The surface this antibody Fv covers on its target, a phage-related protein from Anaerospora, has three parts: strands with exposed hydrophobic side chains, an acidic helix, and a loop near the N-terminus. All structures and effects on binding here are computational predictions, not measurements.

Target sequence: MIIETFIWNYKGECEKGTEFANRVIQFESSKKQIQKIAMTPQVQWKFQLAGLNEDRLELEAFFDRHYGNADAFYWTDPDGVQQTVRFAQNKLPITLIRELHDPIGYKAEIILEKVV

Starting binder: VH: QVELVQSGAEVKKPGESLKISCKGSGYIFTDYDVGWVRQAPGKGLEWMGIIFVKKDIIRYSPSFQGQVTISADKSISTAYLQWSSLKASDTAMYYCATRETGNTYFEYWGQGTLVTVSS VL: DIALTQPASVSGSPGQSITISCTGTSSNIGALDFVSWYQQHPGKAPKLMIYDVSNRASGVSNRFSGSKSGNTASLTISGLQAEDEADYYCSSFDFSGRMFVFGGGTKLTVL

This is the structural model for those sequences.
């Protein structure tokens, strides 16, 4: 199996979120306990793509080849670090930019999650 | 290293045909698209067209539609620009340039092919 | 057909900052952030300097910066040096013509 690389460069800012999967146990006496669930945080990146219609066709093919949010691929994050990631969602919402009836460009919101 | 090597200079007469080449190396050819740029002597740069290599989609600038043919041969990592009947006004430097699919810019450029069309 | 408008020439002295403008329309520069700048020395192929309005290409000095406001993009070169003397072209994608377009080019002279 060849692991592909996500080659689309995002536009504007890239939002990074880090979250630990802790559990909060609330007692009747206003006491609470924080239970650690995972050893490593969940990490996601959210960003925008915009491009030509031909780029959109290839992005859709990439999403399909990876079965949406199932298969992992490489991606270089804003810190220049090569990450192993997958799409965070099992859908790829794309806005088409049209001239008359023809799609000529696209915008998309991408959320990638780190594979642990 | 990504490299684009163009075919050598050409001296032609009006009405002759010509096919010039741009051979890429150091990368996966189908991950990049090839654009062609004209620069007449003492003039600026003009986009002529682009081939989106993986899907074999070709788009021409409006001024060049019907004037040239852009193509590629994936088996030898080579893009082509050709004329069926050259005109004196086709005298120019011709560059090929590549963009990685998804990028909006052309990072790698060939050295240029000078085409001279004179009687 | 569609060309982006640049001044024909600009000049500056070593150490100064200069700005080259590139004006298009809402169907190209004003549509999306598809603005690139290329440097061309005499007899050489163009070299990518700036892409996506403000990102420097690999190996390009931080003296080069790009910006955009509405339908006008700008290339700024700070700390001007003799080697910066060249022709500069902006480029964008024109959605009405469905093709990349260049500006007319600007000759930068370092005095």
């Amino acid at each position: 199996m060849i692991i592909e690389t996500f080659i689309w460069n995002y536009k504007g800012e890239c939002e990074k979120g880090t979250e630990f999967a802790n559990r909060v146990i609330q007692f009747e006496s206003s006491k609470k306990q924080i239970q650690k669930i995972a050893m490593t945080p969940q990490v996601q990146w959210k960003f925008q793509l915009a491009g030509l219609n031909e780029d959109r066709l290839e992005l859709e093919a990439f999403f399909d080849r990876h079965y949406g949010n199932a298969d992992a691929f490489y991606w270089t994050d804003p810190d220049g670090v090569q990450q192993t990631v997958r799409f965070a969602q099992n859908k790829l919402p794309i806005t088409l930019i049209r001239e008359l009836h023809d799609p000529i460009g696209y915008k998309a919101e991408i959320i990638l999650e780190k594979v642990v | 290293q990504v490299e684009l090597v163009q075919s050598g200079a050409e001296v032609k007469k009006p009405g002759e045909s010509l096919k010039i080449s741009c051979k890429g190396s150091g990368y996966i050819f189908t991950d990049y698209d090839v654009g062609w740029v004209r620069q007449a002597p003492g003039k600026g740069l003009e986009w002529m067209g682009i081939i989106f290599v993986k899907k074999d989609i070709i788009r021409y600038s409006p001024s060049f539609q019907g004037q040239v043919t852009i193509s590629a041969d994936k088996s030898i990592s080579t893009a082509y620009l050709q004329w069926s009947s050259l005109k004196a006004s086709d005298t120019a430097m011709y560059y090929c340039a590549t963009r990685e699919t998804g990028n909006t810019y052309f990072e790698y450029w060939g050295q240029g092919t000078l085409v001279t069309v004179s009687s | 057909d569609i060309a982006l408008t640049q001044p024909a020439s600009v000049s500056g002295s070593p150490g100064q900052s200069i700005t080259i403008s590139c004006t298009g329309t809402s169907s190209n520069i004003g549509a999306l952030d598809f603005v690139s700048w290329y440097q061309q020395h005499p007899g050489k192929a163009p070299k990518l300097m700036i892409y996506d309005v403000s990102n420097r290409a690999s190996g390009v000095s931080n003296r080069f910066s790009g910006s955009k406001s509405g339908n006008t993009a700008s290339l700024t070169i700070s700390g001007l040096q003799a080697e910066d003397e060249a022709d500069y072209y902006c480029s964008s994608f024109d959605f009405s013509g469905r093709m990349f377009v260049f500006g007319g080019g600007t000759k930068l002279t370092v005095l």

Binder residues carry H: for the heavy chain or L: for the light chain, and target residues have no prefix. Numbering runs sequentially along each chain and follows no antibody scheme. Each variant is built on and compared with the parent sequence, meaning the best design so far.

## L:F93E

The L:F93E form of the binder is predicted to grip the target far less tightly. In the parent sequence, this CDR-L3 phenylalanine rests against L52 on a target strand. With glutamate, the complex cannot be placed reliably, so its new contacts are unknown. The likely problem is that a charge has replaced a ring next to a hydrophobic side chain. The mutation is dropped.

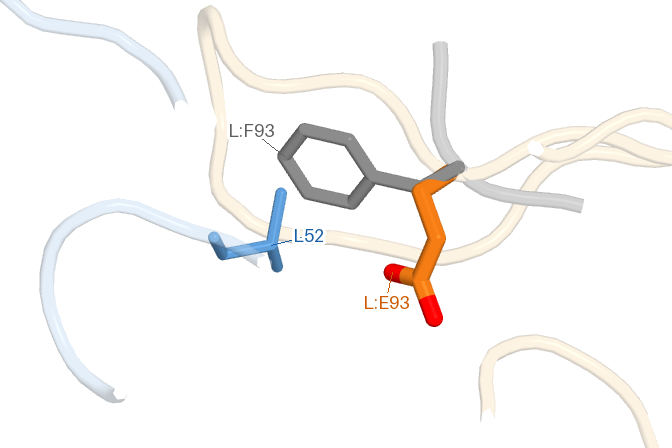
L:F93E beside target L52, with the old side chain in gray, the new one in orange and the target in blue. Dashes in these pictures mark polar contacts in a single prediction; only those that persist from model to model count as bonds in the text.

## L:F95L

As a result of L:F95L, predicted affinity is essentially neither gained nor lost. The CDR-L3 phenylalanine lies against I104, and leucine keeps that contact while also reaching I97. Elsewhere, H:T101 replaces H:E100 against I7. A smaller hydrophobic side chain seems to do the same job, and the parent sequence stays as it is.

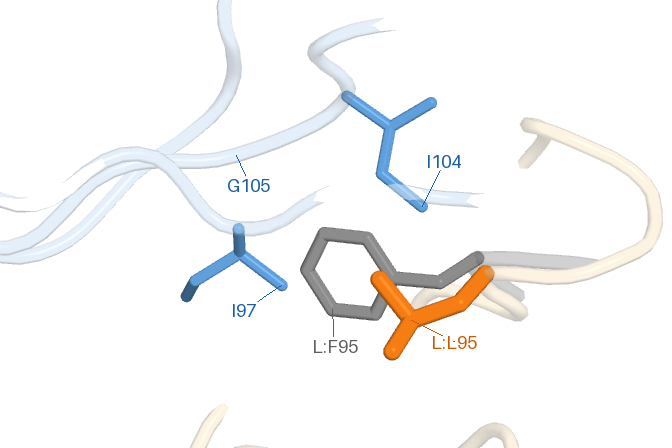
L:F95L with target residues I97, I104 and G105.

## L:F93Y

Here the modeled mutation is L:F93Y, and it appears to enhance binding. Tyrosine sits against L52 just as phenylalanine does. The new contacts are on the heavy chain, where H:D31 meets I7, H:K55 meets E58 and H:T101 meets W8.

Unlike glutamate, tyrosine preserves the aromatic ring. Its hydroxyl has no evident target partner, so the benefit may come from a small shift in how the Fv sits. L:F93Y joins the parent sequence.

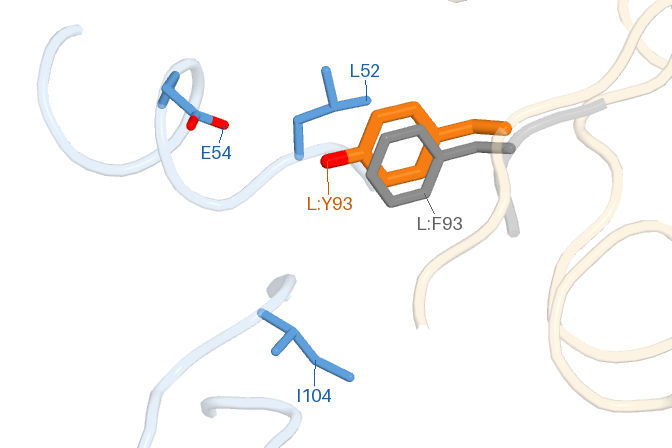
L:F93Y with target residues L52, E54 and I104.

## H:G102Y

The predicted outcome of H:G102Y is a large loss of target engagement. This CDR-H3 glycine hydrogen-bonds through its backbone to D55 on the helix, while the tyrosine variant gives no trustworthy bound arrangement. Glycine allows close approaches and unusual backbone angles, and a bulky ring could prevent either. Glycine stays.

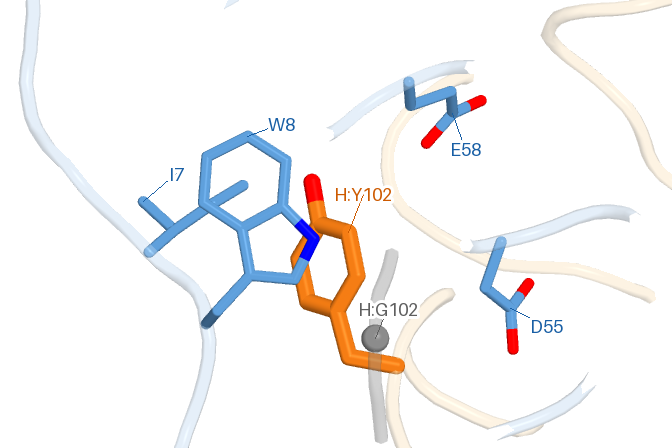
H:G102Y with target residues I7, W8, D55 and E58.

## H:K55H and L:F95W

With H:K55H and L:F95W together, the computed interface is likely worse than that of the parent sequence. In CDR-H2, histidine keeps lysine's contacts with L57 and E58 and adds hydrogen bonds to the side chain and backbone of E58. In CDR-L3, tryptophan keeps I104 and G105 and also reaches L52.

The target's loop, however, loses contacts: I7 with H:D31, W8 with H:T101, and the N9 hydrogen bond with H:Y105. These losses may outweigh the local gains, though neither mutation can be blamed alone. Both are dropped.

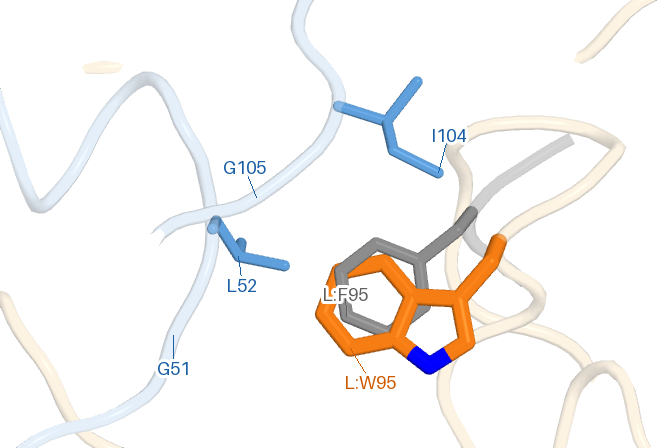
L:F95W with target residues G51, L52, I104 and G105.

## L:F95L alongside L:Y93

Tried on a parent sequence that now carries L:Y93, L:F95L is again predicted to be affinity-neutral. Leucine holds on to I104 but gives up G105, and neighboring L:S96 gains a hydrogen bond to E99. The exchange appears roughly even, and L:F95 remains.

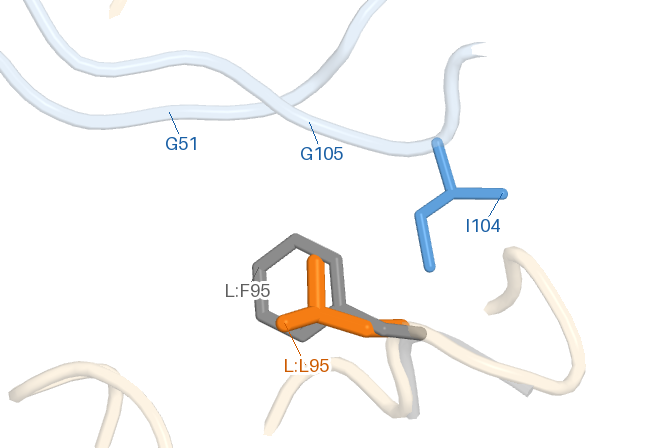
L:F95L with target residues G51, I104 and G105.

## H:K55R and H:T104V

The form carrying H:K55R and H:T104V is expected to grip the target more tightly. Arginine lies along L57 and E58 as lysine does, and adds a salt bridge to E58. In CDR-H3, threonine only grazes K11, whereas the similarly sized but nonpolar valine settles against L52. L:F34 also gains contact with K11 and L:S96 hydrogen-bonds to E99, while H:Y105 loses its bond to N9.

Each mutation plausibly suits its surroundings, one acidic and one hydrophobic, but their contributions cannot be separated. Both enter the parent sequence.

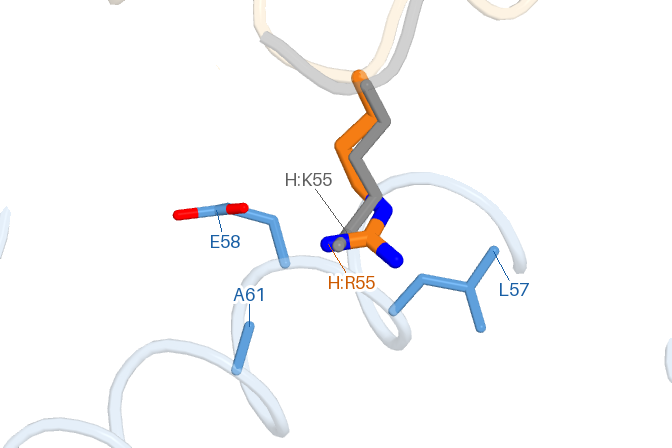
H:K55R with target residues L57, E58 and A61.

## H:F52Y

As a result of H:F52Y, predicted affinity is reduced. Both versions of this CDR-H2 ring touch L52 and E54, so the contacts do not explain the difference. One possibility is that the hydroxyl is partly buried without a good partner. The same substitution is favored at L:F93, which shows how much the setting matters. H:F52 is kept.

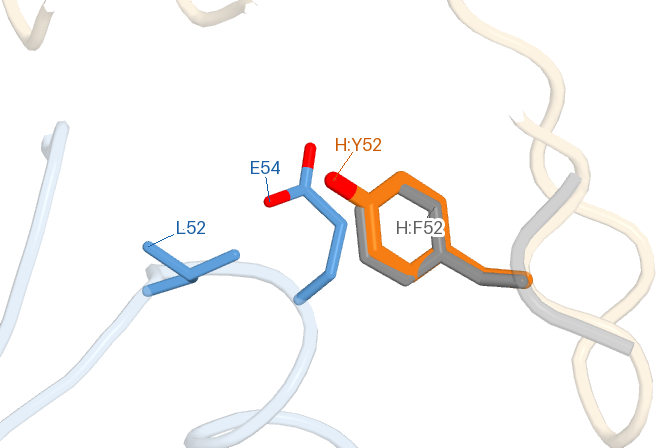
H:F52Y with target residues L52 and E54.

## H:E100R

This variant models H:E100R, a charge reversal in CDR-H3, and it appears to strengthen predicted binding. Arginine rests on I7 as glutamate does, and the H:G102 backbone gains a hydrogen bond to K11. A positive charge may better suit a site bearing E4, E54, D55 and E58, although the arginine makes no salt bridge to the target. H:E100R is carried forward.

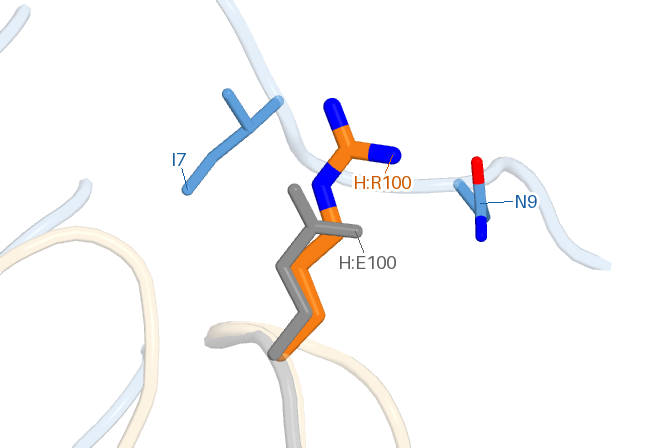
H:E100R with target residues I7 and N9.

## H:D31N

The computed outcome of H:D31N is no real change in target engagement. Aspartate and asparagine both touch I7 from CDR-H1, so the charge here seems to matter little. H:R100 gains hydrogen bonds to N9 and the backbone of I7, without evident benefit. The parent sequence keeps H:D31.

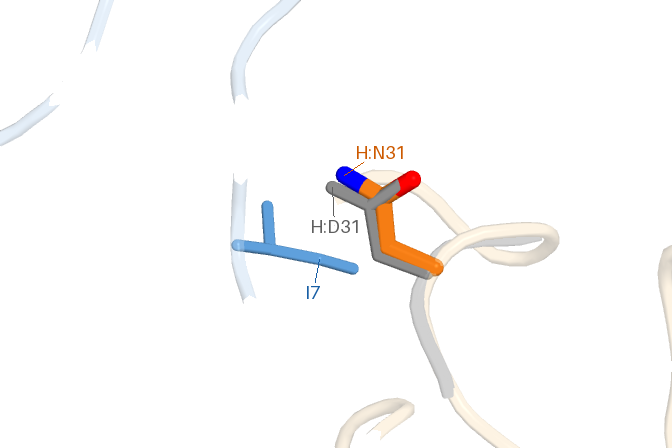
H:D31N beside target residue I7.

## H:D31Y and H:R55L

With H:D31Y and H:R55L, the modeled interface is likely on a par with that of the parent sequence. Tyrosine keeps I7 and extends to T5. Leucine keeps L57 and E58 and adds E54, but cannot form arginine's salt bridge.

H:K54 also loses its salt bridge to E58, H:I57 leaves E54, and L:R98 leaves I104. In return, H:R100 hydrogen-bonds to N9 and the I7 backbone, and H:T101 to E58. The gains and losses may cancel, and neither mutation is adopted.

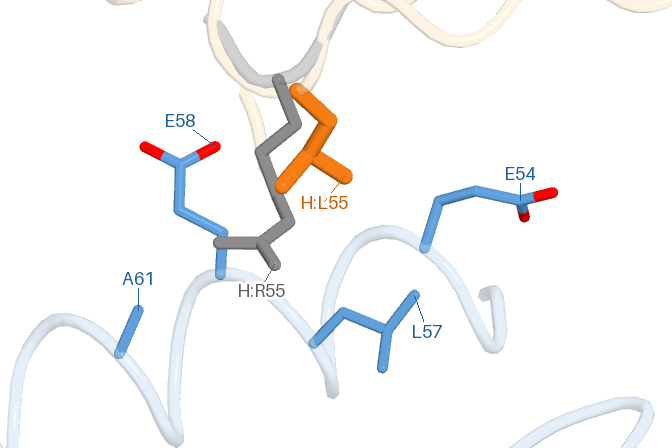
H:R55L with target residues E54, L57, E58 and A61.

## H:N103R

The prediction for H:N103R is affinity-neutral. The CDR-H3 asparagine hydrogen-bonds to N9, while arginine leans on N9 and bonds to the backbone of I7. H:T101 also gains contact with E58. K11 loses its hydrogen bond with H:G102 and its salt bridge with L:D52, but finds the L:D33 backbone. This looks like an equally good arrangement around the loop, and H:N103 stays.

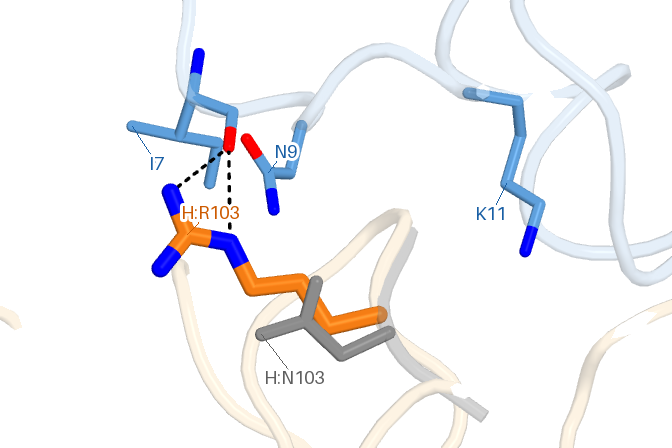
H:N103R with target residues I7, N9 and K11.

## H:V104Y

The H:V104Y form is predicted to hold the target less tightly. Valine touches L52, while tyrosine spreads across K11, G51 and L52 and hydrogen-bonds to the A50 backbone. Meanwhile, the bonds from H:G102 to K11 and from L:S96 to E99 disappear, and L:F34 loses A50. The larger ring probably makes its contacts by displacing other parts of the binder. Valine is retained.

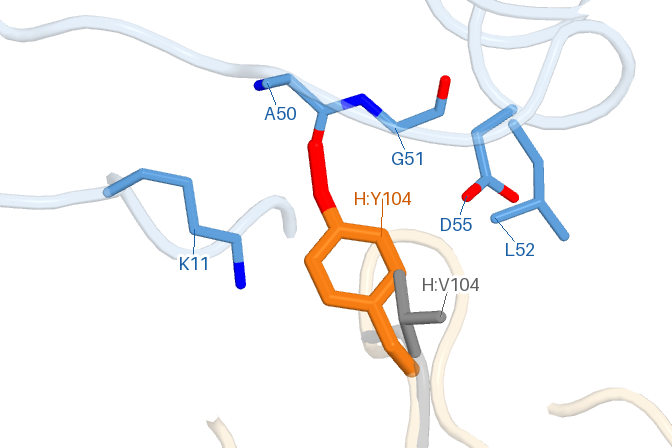
H:V104Y with target residues K11, A50, G51, L52 and D55.

## H:I57R

As a result of H:I57R, expected affinity stays about the same. The CDR-H2 isoleucine touches E54, but arginine finds no lasting target contact, and H:R55 no longer packs against E58. Simply placing a positive charge near the acidic helix is apparently not enough. The mutation is left out.

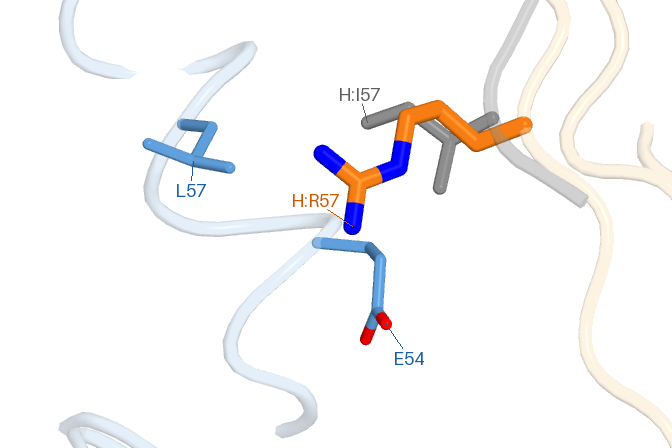
H:I57R with target residues E54 and L57.

## What this target wants

The best design carries L:F93Y, H:K55R, H:T104V and H:E100R. It is predicted to bind far better than the starting binder, and its interface is modeled with confidence.

Final binder: VH: QVELVQSGAEVKKPGESLKISCKGSGYIFTDYDVGWVRQAPGKGLEWMGIIFVKRDIIRYSPSFQGQVTISADKSISTAYLQWSSLKASDTAMYYCATRRTGNVYFEYWGQGTLVTVSS VL: DIALTQPASVSGSPGQSITISCTGTSSNIGALDFVSWYQQHPGKAPKLMIYDVSNRASGVSNRFSGSKSGNTASLTISGLQAEDEADYYCSSYDFSGRMFVFGGGTKLTVL

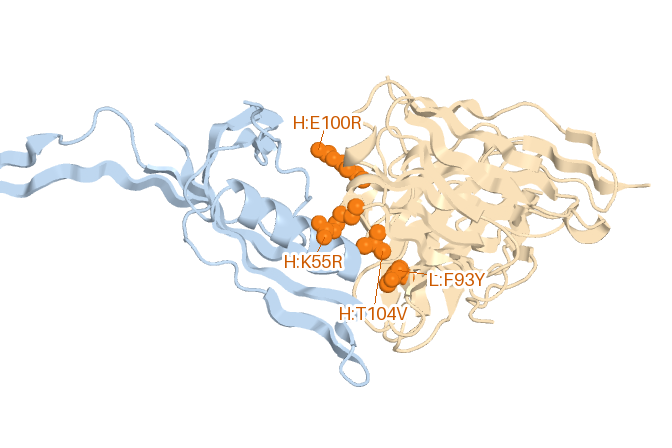
The whole final complex, with the target in pale blue, the binder in pale orange and the side chains that differ from the start as orange spheres.

On the strands, the predictions favor a hydrophobic cluster around L52, made of H:F52, H:V104, L:Y93 and L:F100. Beside it, L:F34 covers A50 and G51, and either phenylalanine or leucine at L:95 serves against I104.

On the helix, they favor basic side chains that reach a partner: H:K54 and H:R55 at E58, H:R59 and L:R98 at E54, and H:R99 at D55. The E58 salt bridges appear replaceable when other contacts compensate. At the loop, arginine is preferred to glutamate at H:100, H:G102 links K11 and D55 through its backbone, and H:31 and H:103 tolerate the changes tried.

The predictions argue most strongly against glutamate at L:93 and a bulky replacement for H:G102. They also disfavor tyrosine at H:52 or H:104, and H:K55H paired with L:F95W. Extra contacts at one position are a poor guide unless the rest of the modeled interface holds too.